# Side-chain changes in a minibinder against a cupin domain

The target was the (S)-ureidoglycine aminohydrolase cupin domain-containing protein from Bacteroidota.

Target sequence: MNKIFINKNIDAEKLDKIKKWPIWEKDVSHFSISYEYTEECYIIEGRVMIECEGEIYHLEPGDFVRIDKGLSCIWDIKEKVRKYYDYIK

Starting binder sequence: GAPRSAAERFARYYRSLSPEERERVRQAFEREMEEARRENGTAPDPDFAFGPNGNIQLFKPIPQ

A model of the two together, with the target as the first chain:
């Protein structure tokens, strides 16, 4: 089953590795994504609501998120988001 | 994604480049975004993100 996973309490060692990832930013906006690649990201700032296949998730600073490829999601960015991100196969 | 958006046109261009050219273009793009944020407090919001192995993940804005 394709899944979205949120860890609200990643440790410092994992965060040190994530900080080498590129940064992505986006202002308040509303868009859909059909994930062609699994995304892993860490929210540095912002407030985001994600709806994936009828389920709603709230993202906030400090959250680590994995969204499996194959999912169709809607992002509703409530406050400008800044995140470290990585797309894997 | 419809091929008519700016993000879709950039994705097509980017995919046509060699691996070395893609890395140079990506680095230049990210450098320009960082400079814009530093100088203006904000940067243009692309409807895409750079993916693995020279790929791009596109986003579709939802009309109001």

Nothing here was measured in a laboratory: the structures and binding effects are all computational predictions.

## The binder's two strands

We begin with K60S, in the binder's second strand, which left predicted binding about the same. Lysine and serine both made a backbone-to-backbone hydrogen bond with target S32, a link that needs no particular side chain. The starting design remained the template, meaning the best design so far, on which each trial was built and against which it was judged.

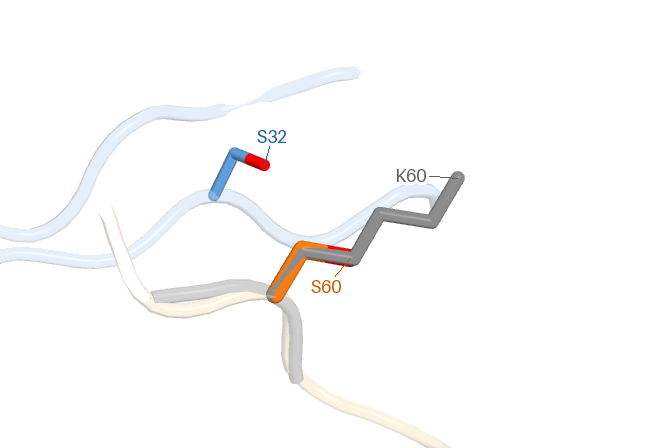
K60S beside target S32, with the old side chain in gray, the new one in orange and the target in blue. Dashes in these pictures mark polar contacts in a single prediction; the text counts only contacts that most of the models share.

Over in the first strand, G51Y also made little predicted difference. Glycine had only grazed target Y87, whereas tyrosine hydrogen-bonded to target E39 and lay against target Y85. But binder Q57 lost its packing against target Y87, which may have cancelled the benefit. The template kept glycine.

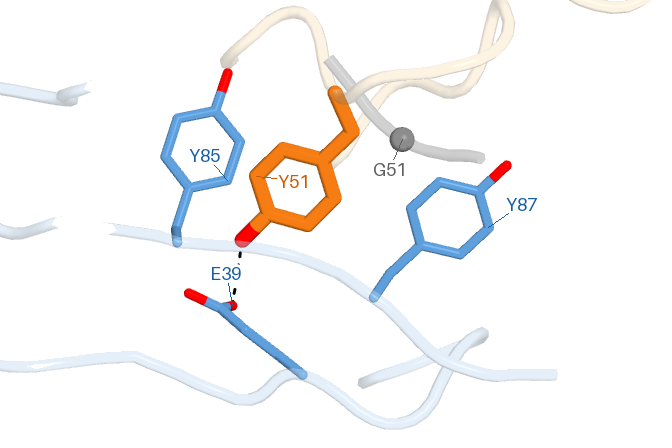
G51Y with target E39, Y85 and Y87.

A49Q, on the same strand, was predicted to bind better. Alanine had scarcely reached target W24, Y85 and Y87. Glutamine rested against the first two and hydrogen-bonded to target E39, K83 and Y87. Why might that help? Glutamine has the length to meet the rings, and an amide that both donates and accepts hydrogen bonds. Elsewhere, binder F59 gained contact with target K26, while binder Q57 lost its links to target E36 and Y87. A49Q entered the template.

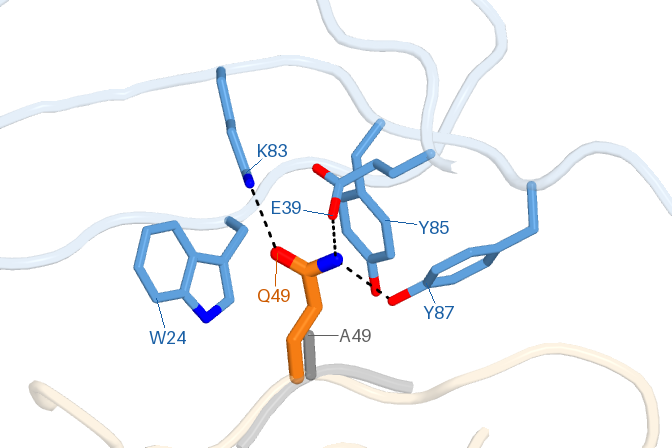
A49Q among target W24, E39, K83, Y85 and Y87.

Next door, F48Y gave a predicted loss and was set aside. Either residue hydrogen-bonded to target W24 through its own backbone, so the contacts did not explain the cost of the added hydroxyl.

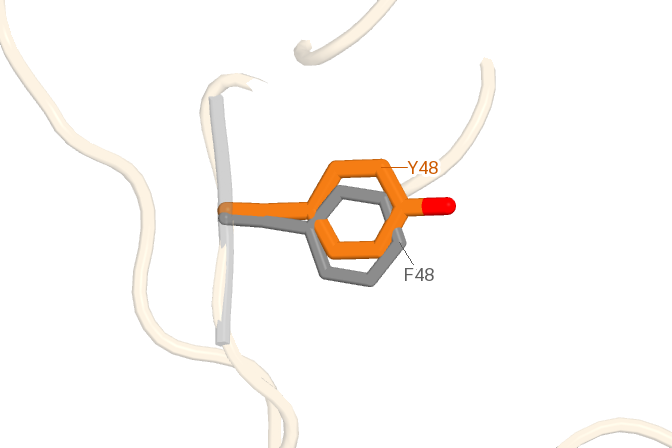
F48Y, with no target residue near enough to be drawn.

Back on the second strand, Q57M was predicted to bind about as well as the template. Glutamine had touched target I33 and hydrogen-bonded to the backbone of target S34. Methionine gave up that bond but spread across target I33, Y35, Y37 and Y87. This looked like an even trade of polar bonding for nonpolar contact, and glutamine stayed.

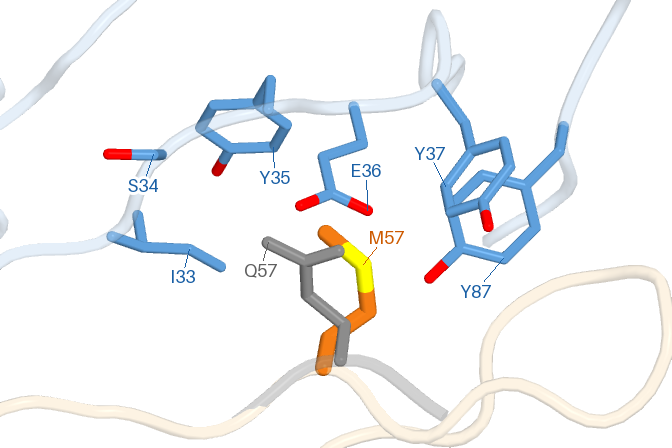
Q57M with target I33, S34, Y35, E36, Y37 and Y87.

N55G, earlier in that strand, brought neither a predicted gain nor a loss. Asparagine had leaned on target Y37 and hydrogen-bonded to it, while glycine kept only a glancing contact. So a visible hydrogen bond apparently contributed little on balance. The change was not kept.

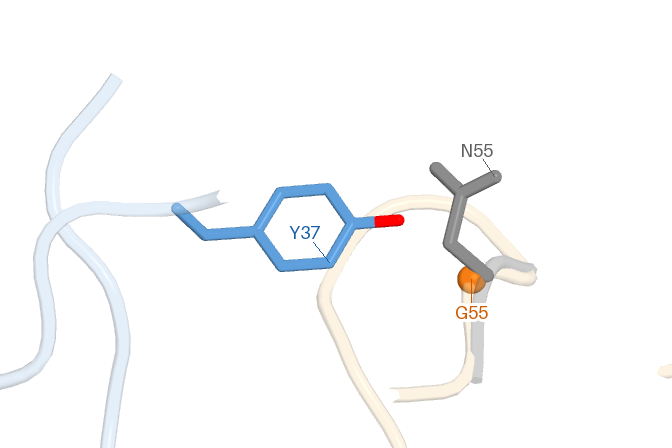
N55G beside target Y37.

## The strands and their flanking loops

D45P+G51D+F59L was predicted to bind far worse. The variant could not be placed reliably on the target, so we can reason only from the old contacts. Binder D45, in the loop before the first strand, had formed a salt bridge with target K26 and a hydrogen bond to the backbone of target D27, neither of which proline's side chain can make. Binder F59, in the second strand, had covered target W24, K26, F31 and I33. Losing that ring, altering the loop or adding charge at position 51 could each have hurt.

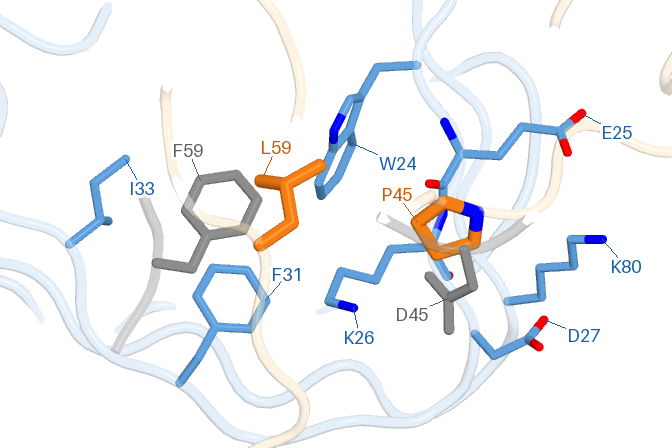
F59L and D45P laid onto the template's pose, near target W24, K26, D27, F31 and I33.

A large predicted loss also followed G51D+F59V+I62Q, again with no dependable binding arrangement. Binder I62, in the loop after the second strand, had nestled among target H30, F31, S32 and I74. Making it polar while shrinking F59 plausibly weakened the hydrophobic contact, although G51D, shared with the previous trial, could also have been responsible. Neither combination was retained.

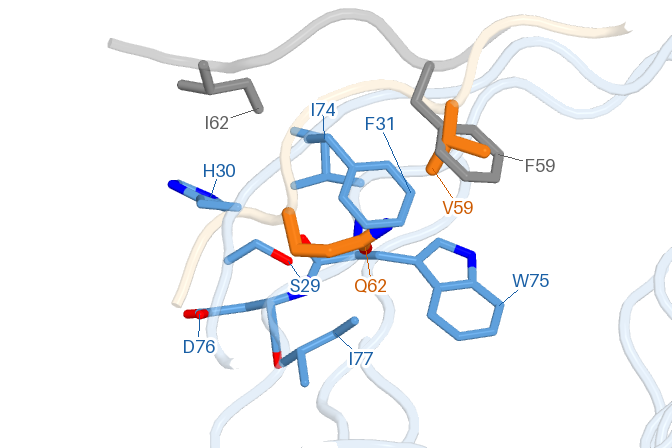
I62Q and F59V laid onto the template's pose, near target H30, F31, I74 and W75.

D45Y+F48L+F50I produced a predicted gain. The changed residues offered little explanation: Y45 gave up aspartate's contacts without finding a stable partner, L48 only brushed target W24, and the backbone hydrogen bond from first-strand position 50 moved from target Y87 to Y85.

Around them, the interface shifted. Binder R15 formed a salt bridge with target E36, and binder R37 bonded to the backbone of target I23. Binder Q49 settled against target Y87 but lost its bonds to target E39 and K83, while binder P52 came away from that same tyrosine. No single change could take the credit, and all three entered the template.

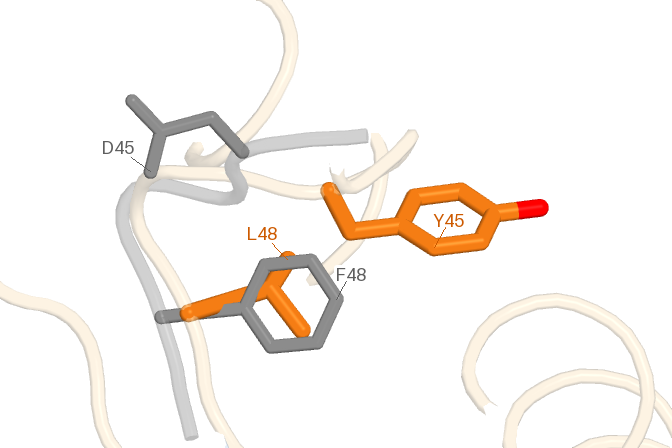
D45Y and F48L, with the old binder laid onto the new pose and no target residue near enough to be drawn.

With P46L+P52L+I62Q, the design was predicted to bind far worse, and its position on the target became uncertain. Binder P46, in the loop, had lightly touched target K26, and binder P52, in the first strand, had met target P22 and D86. Replacing prolines may have loosened the backbone, and the nonpolar side chain at 62 was again removed. These effects could not be separated, and the template stood.

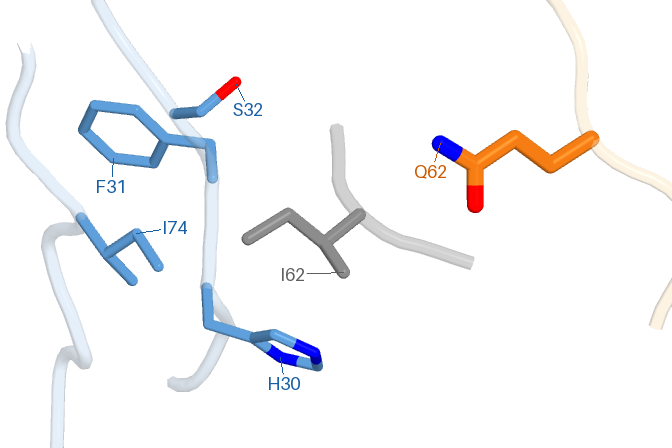
I62Q laid onto the template's pose, with target H30, F31, S32 and I74.

I50F, a return to the starting residue, was predicted to bind better. The backbone hydrogen bond to target Y85 was unchanged, and the differences lay elsewhere. In the binder's loop, G41 gained a backbone hydrogen bond to target R82, and T42 bonded to target E25 and K80. The recently formed bonds from binder R15 and R37 disappeared, as did the contact between binder P52 and target P22. Perhaps phenylalanine supported a binder shape that brought the loop closer. The template now carried D45Y+F48L+A49Q relative to the start.

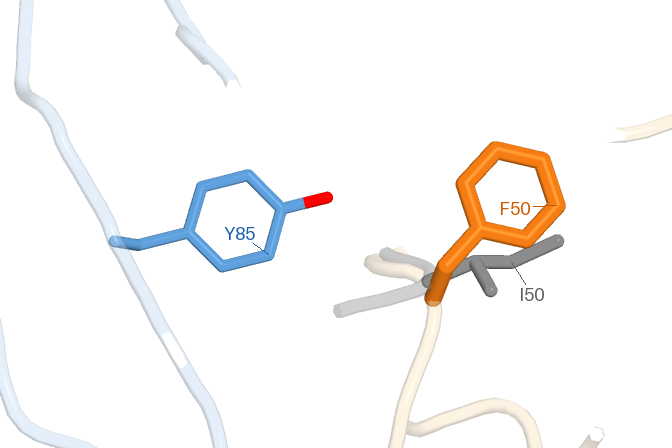
I50F beside target Y85.

## Around the target's aromatic residues

T42E+F59W+K60E led to a large predicted loss, leaving no trustworthy model of the complex. It replaced the threonine that had bonded to target E25 and K80, enlarged the ring facing target W24, F31 and I33, and reversed the charge at binder position 60. Repulsion between binder E42 and target E25 was one possible cause, and crowding at 59 another. None of the changes was kept.

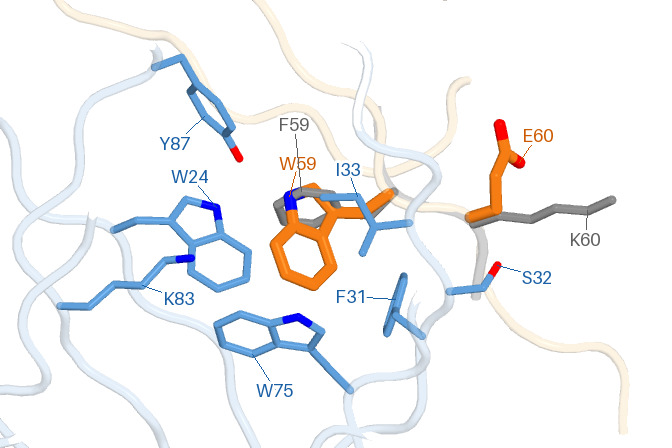
F59W and K60E near target W24, F31, S32, I33, W75 and K83.

Q49F alone was predicted to bind far worse. Glutamine had fitted against target W24, Y85 and Y87 while hydrogen-bonding to Y87; with phenylalanine, no convincing placement emerged. You might expect a ring to suit such aromatic neighbors, but the site seemed to need something slimmer and more flexible, with a polar tip. Glutamine stayed.

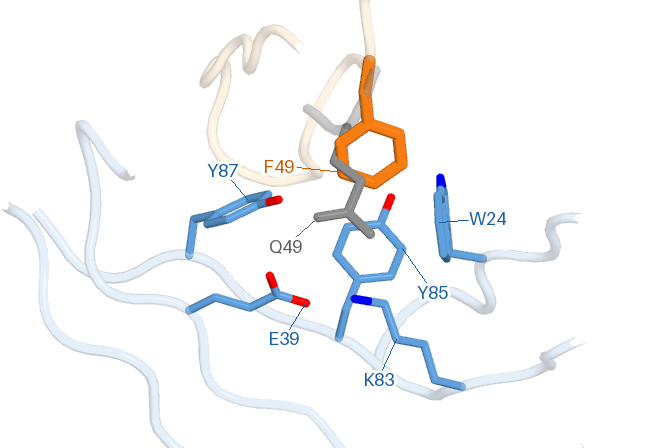
Q49F among target W24, E39, K83, Y85 and Y87.

For Y45D+P52A+K60R, the predicted loss was again large. In the current template, binder Y45 lay along target I23, W24 and E25 and bonded to the backbone of I23. Aspartate exchanged all that for a salt bridge with target K26. Binder P52 had sat against target Y37, Y87 and K89, whereas alanine merely skimmed target D86. Binder R60 kept the backbone bond to target S32.

Binder R37, G41 and T42 also lost their links to target I23, R82 and E25, respectively. That suggested a less well seated loop, without singling out one change, and the template was retained.

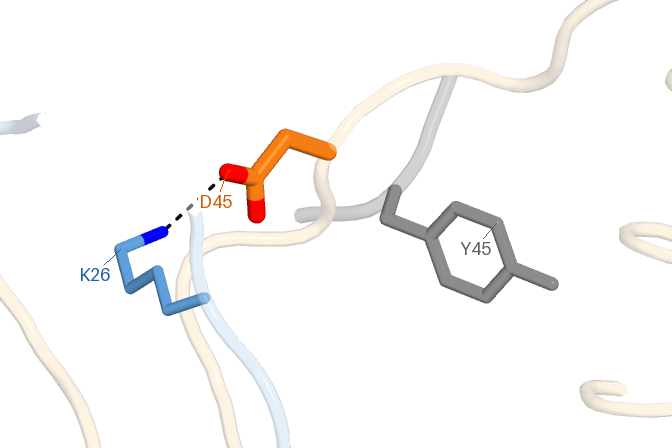
Y45D near target K26, with the old binder laid onto the new pose.

On its own, F59W was predicted to bind far worse. Yet tryptophan kept the contacts with target W24, F31 and I33 and added target W75 and K83. Notice what moved around it: binder D47 and P61 met target F31, binder Y45 gained a backbone bond to target K26, and binder P46 lost its backbone bond to target W24. The larger ring may have won its extra contacts by pushing the loop out of position. The template kept phenylalanine.

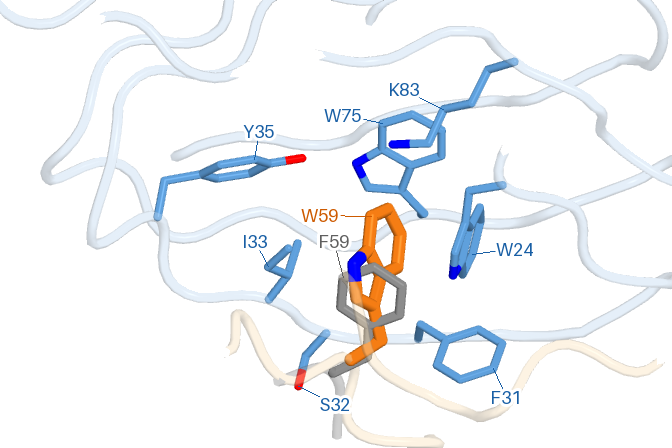
F59W among target W24, F31, I33, W75 and K83.

## The target's strands at S32 and I23–E25

K60Y caused a large predicted loss and was dropped. The backbone pairing with target S32 persisted, so the contacts gave no reason. Since serine had been tolerated here in an earlier template, the trouble more likely came from adding tyrosine than from removing lysine's charge.

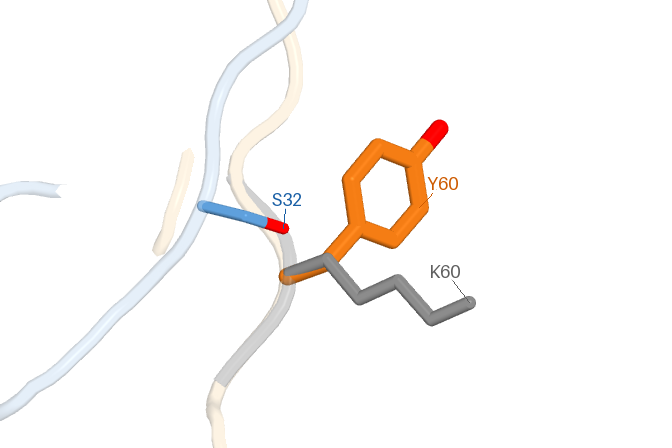
K60Y beside target S32.

Y45F+F50W+F59W kept all three positions aromatic and was predicted to bind far worse, with no reliable bound structure. It removed the hydroxyl from the residue lying along target I23 to E25, and enlarged a ring in each binder strand. F59W had been very costly alone and might have sufficed, so the trial said little about the other two changes. The template stayed as it was.

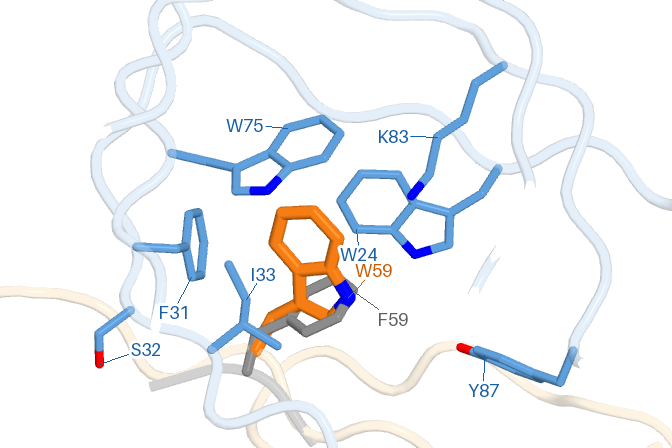
F59W near target W24, F31, I33, W75, K83 and Y87.

Y45I gave a large predicted loss as well. Isoleucine still touched target W24 and E25, but lost both the packing and the hydrogen bond at target I23. Binder P46 also lost its backbone bond to target W24. Hydrophobicity alone was apparently not enough, and tyrosine's longer, flatter side chain may have helped hold the loop along the target strand.

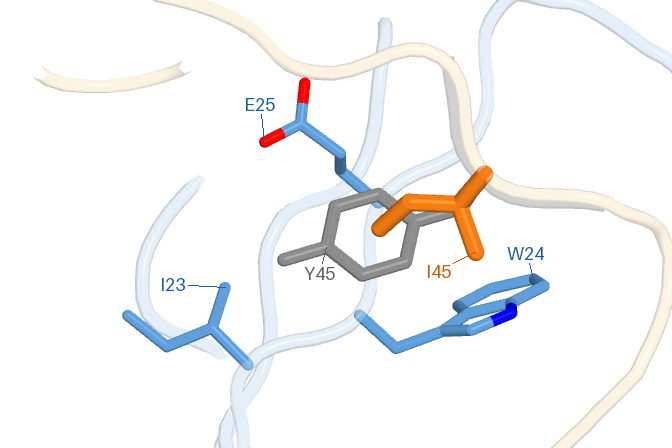
Y45I with target I23, W24 and E25.

## The interface as a whole

The best design carried D45Y+F48L+A49Q and was predicted to bind far better than the start, with a confidently modelled interface.

Final binder sequence: GAPRSAAERFARYYRSLSPEERERVRQAFEREMEEARRENGTAPYPDLQFGPNGNIQLFKPIPQ

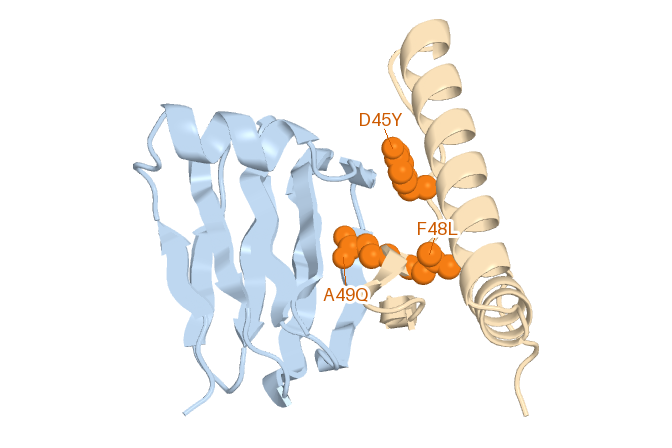
The final complex, with the target in pale blue, the binder in pale orange and the side chains that differ from the start as orange spheres.

So what did this target want from a binder? The predictions favored glutamine at binder position 49, reaching among target W24, Y85 and Y87, over either alanine or phenylalanine. They favored tyrosine over isoleucine at 45, along target I23 to E25, and phenylalanine over isoleucine at 50, possibly for its effect on the binder's shape. At 59, phenylalanine suited the patch of target W24, F31 and I33 much better than tryptophan.

The best design also had leucine at 48, proline at 52 against target Y37 and Y87, and isoleucine at 62 against target F31 and I74, though these choices were tested only in combinations. Backbone hydrogen bonds along both binder strands and their flanking loops tied these contacts together. Positions 51, 55 and 57 each tolerated a substitution without predicted benefit.

The predictions argued against tyrosine at 48 or 60, phenylalanine at 49 and tryptophan at 59. Even on this aromatic surface, they favored a side chain of suitable size and polarity for each site over simply adding bulk.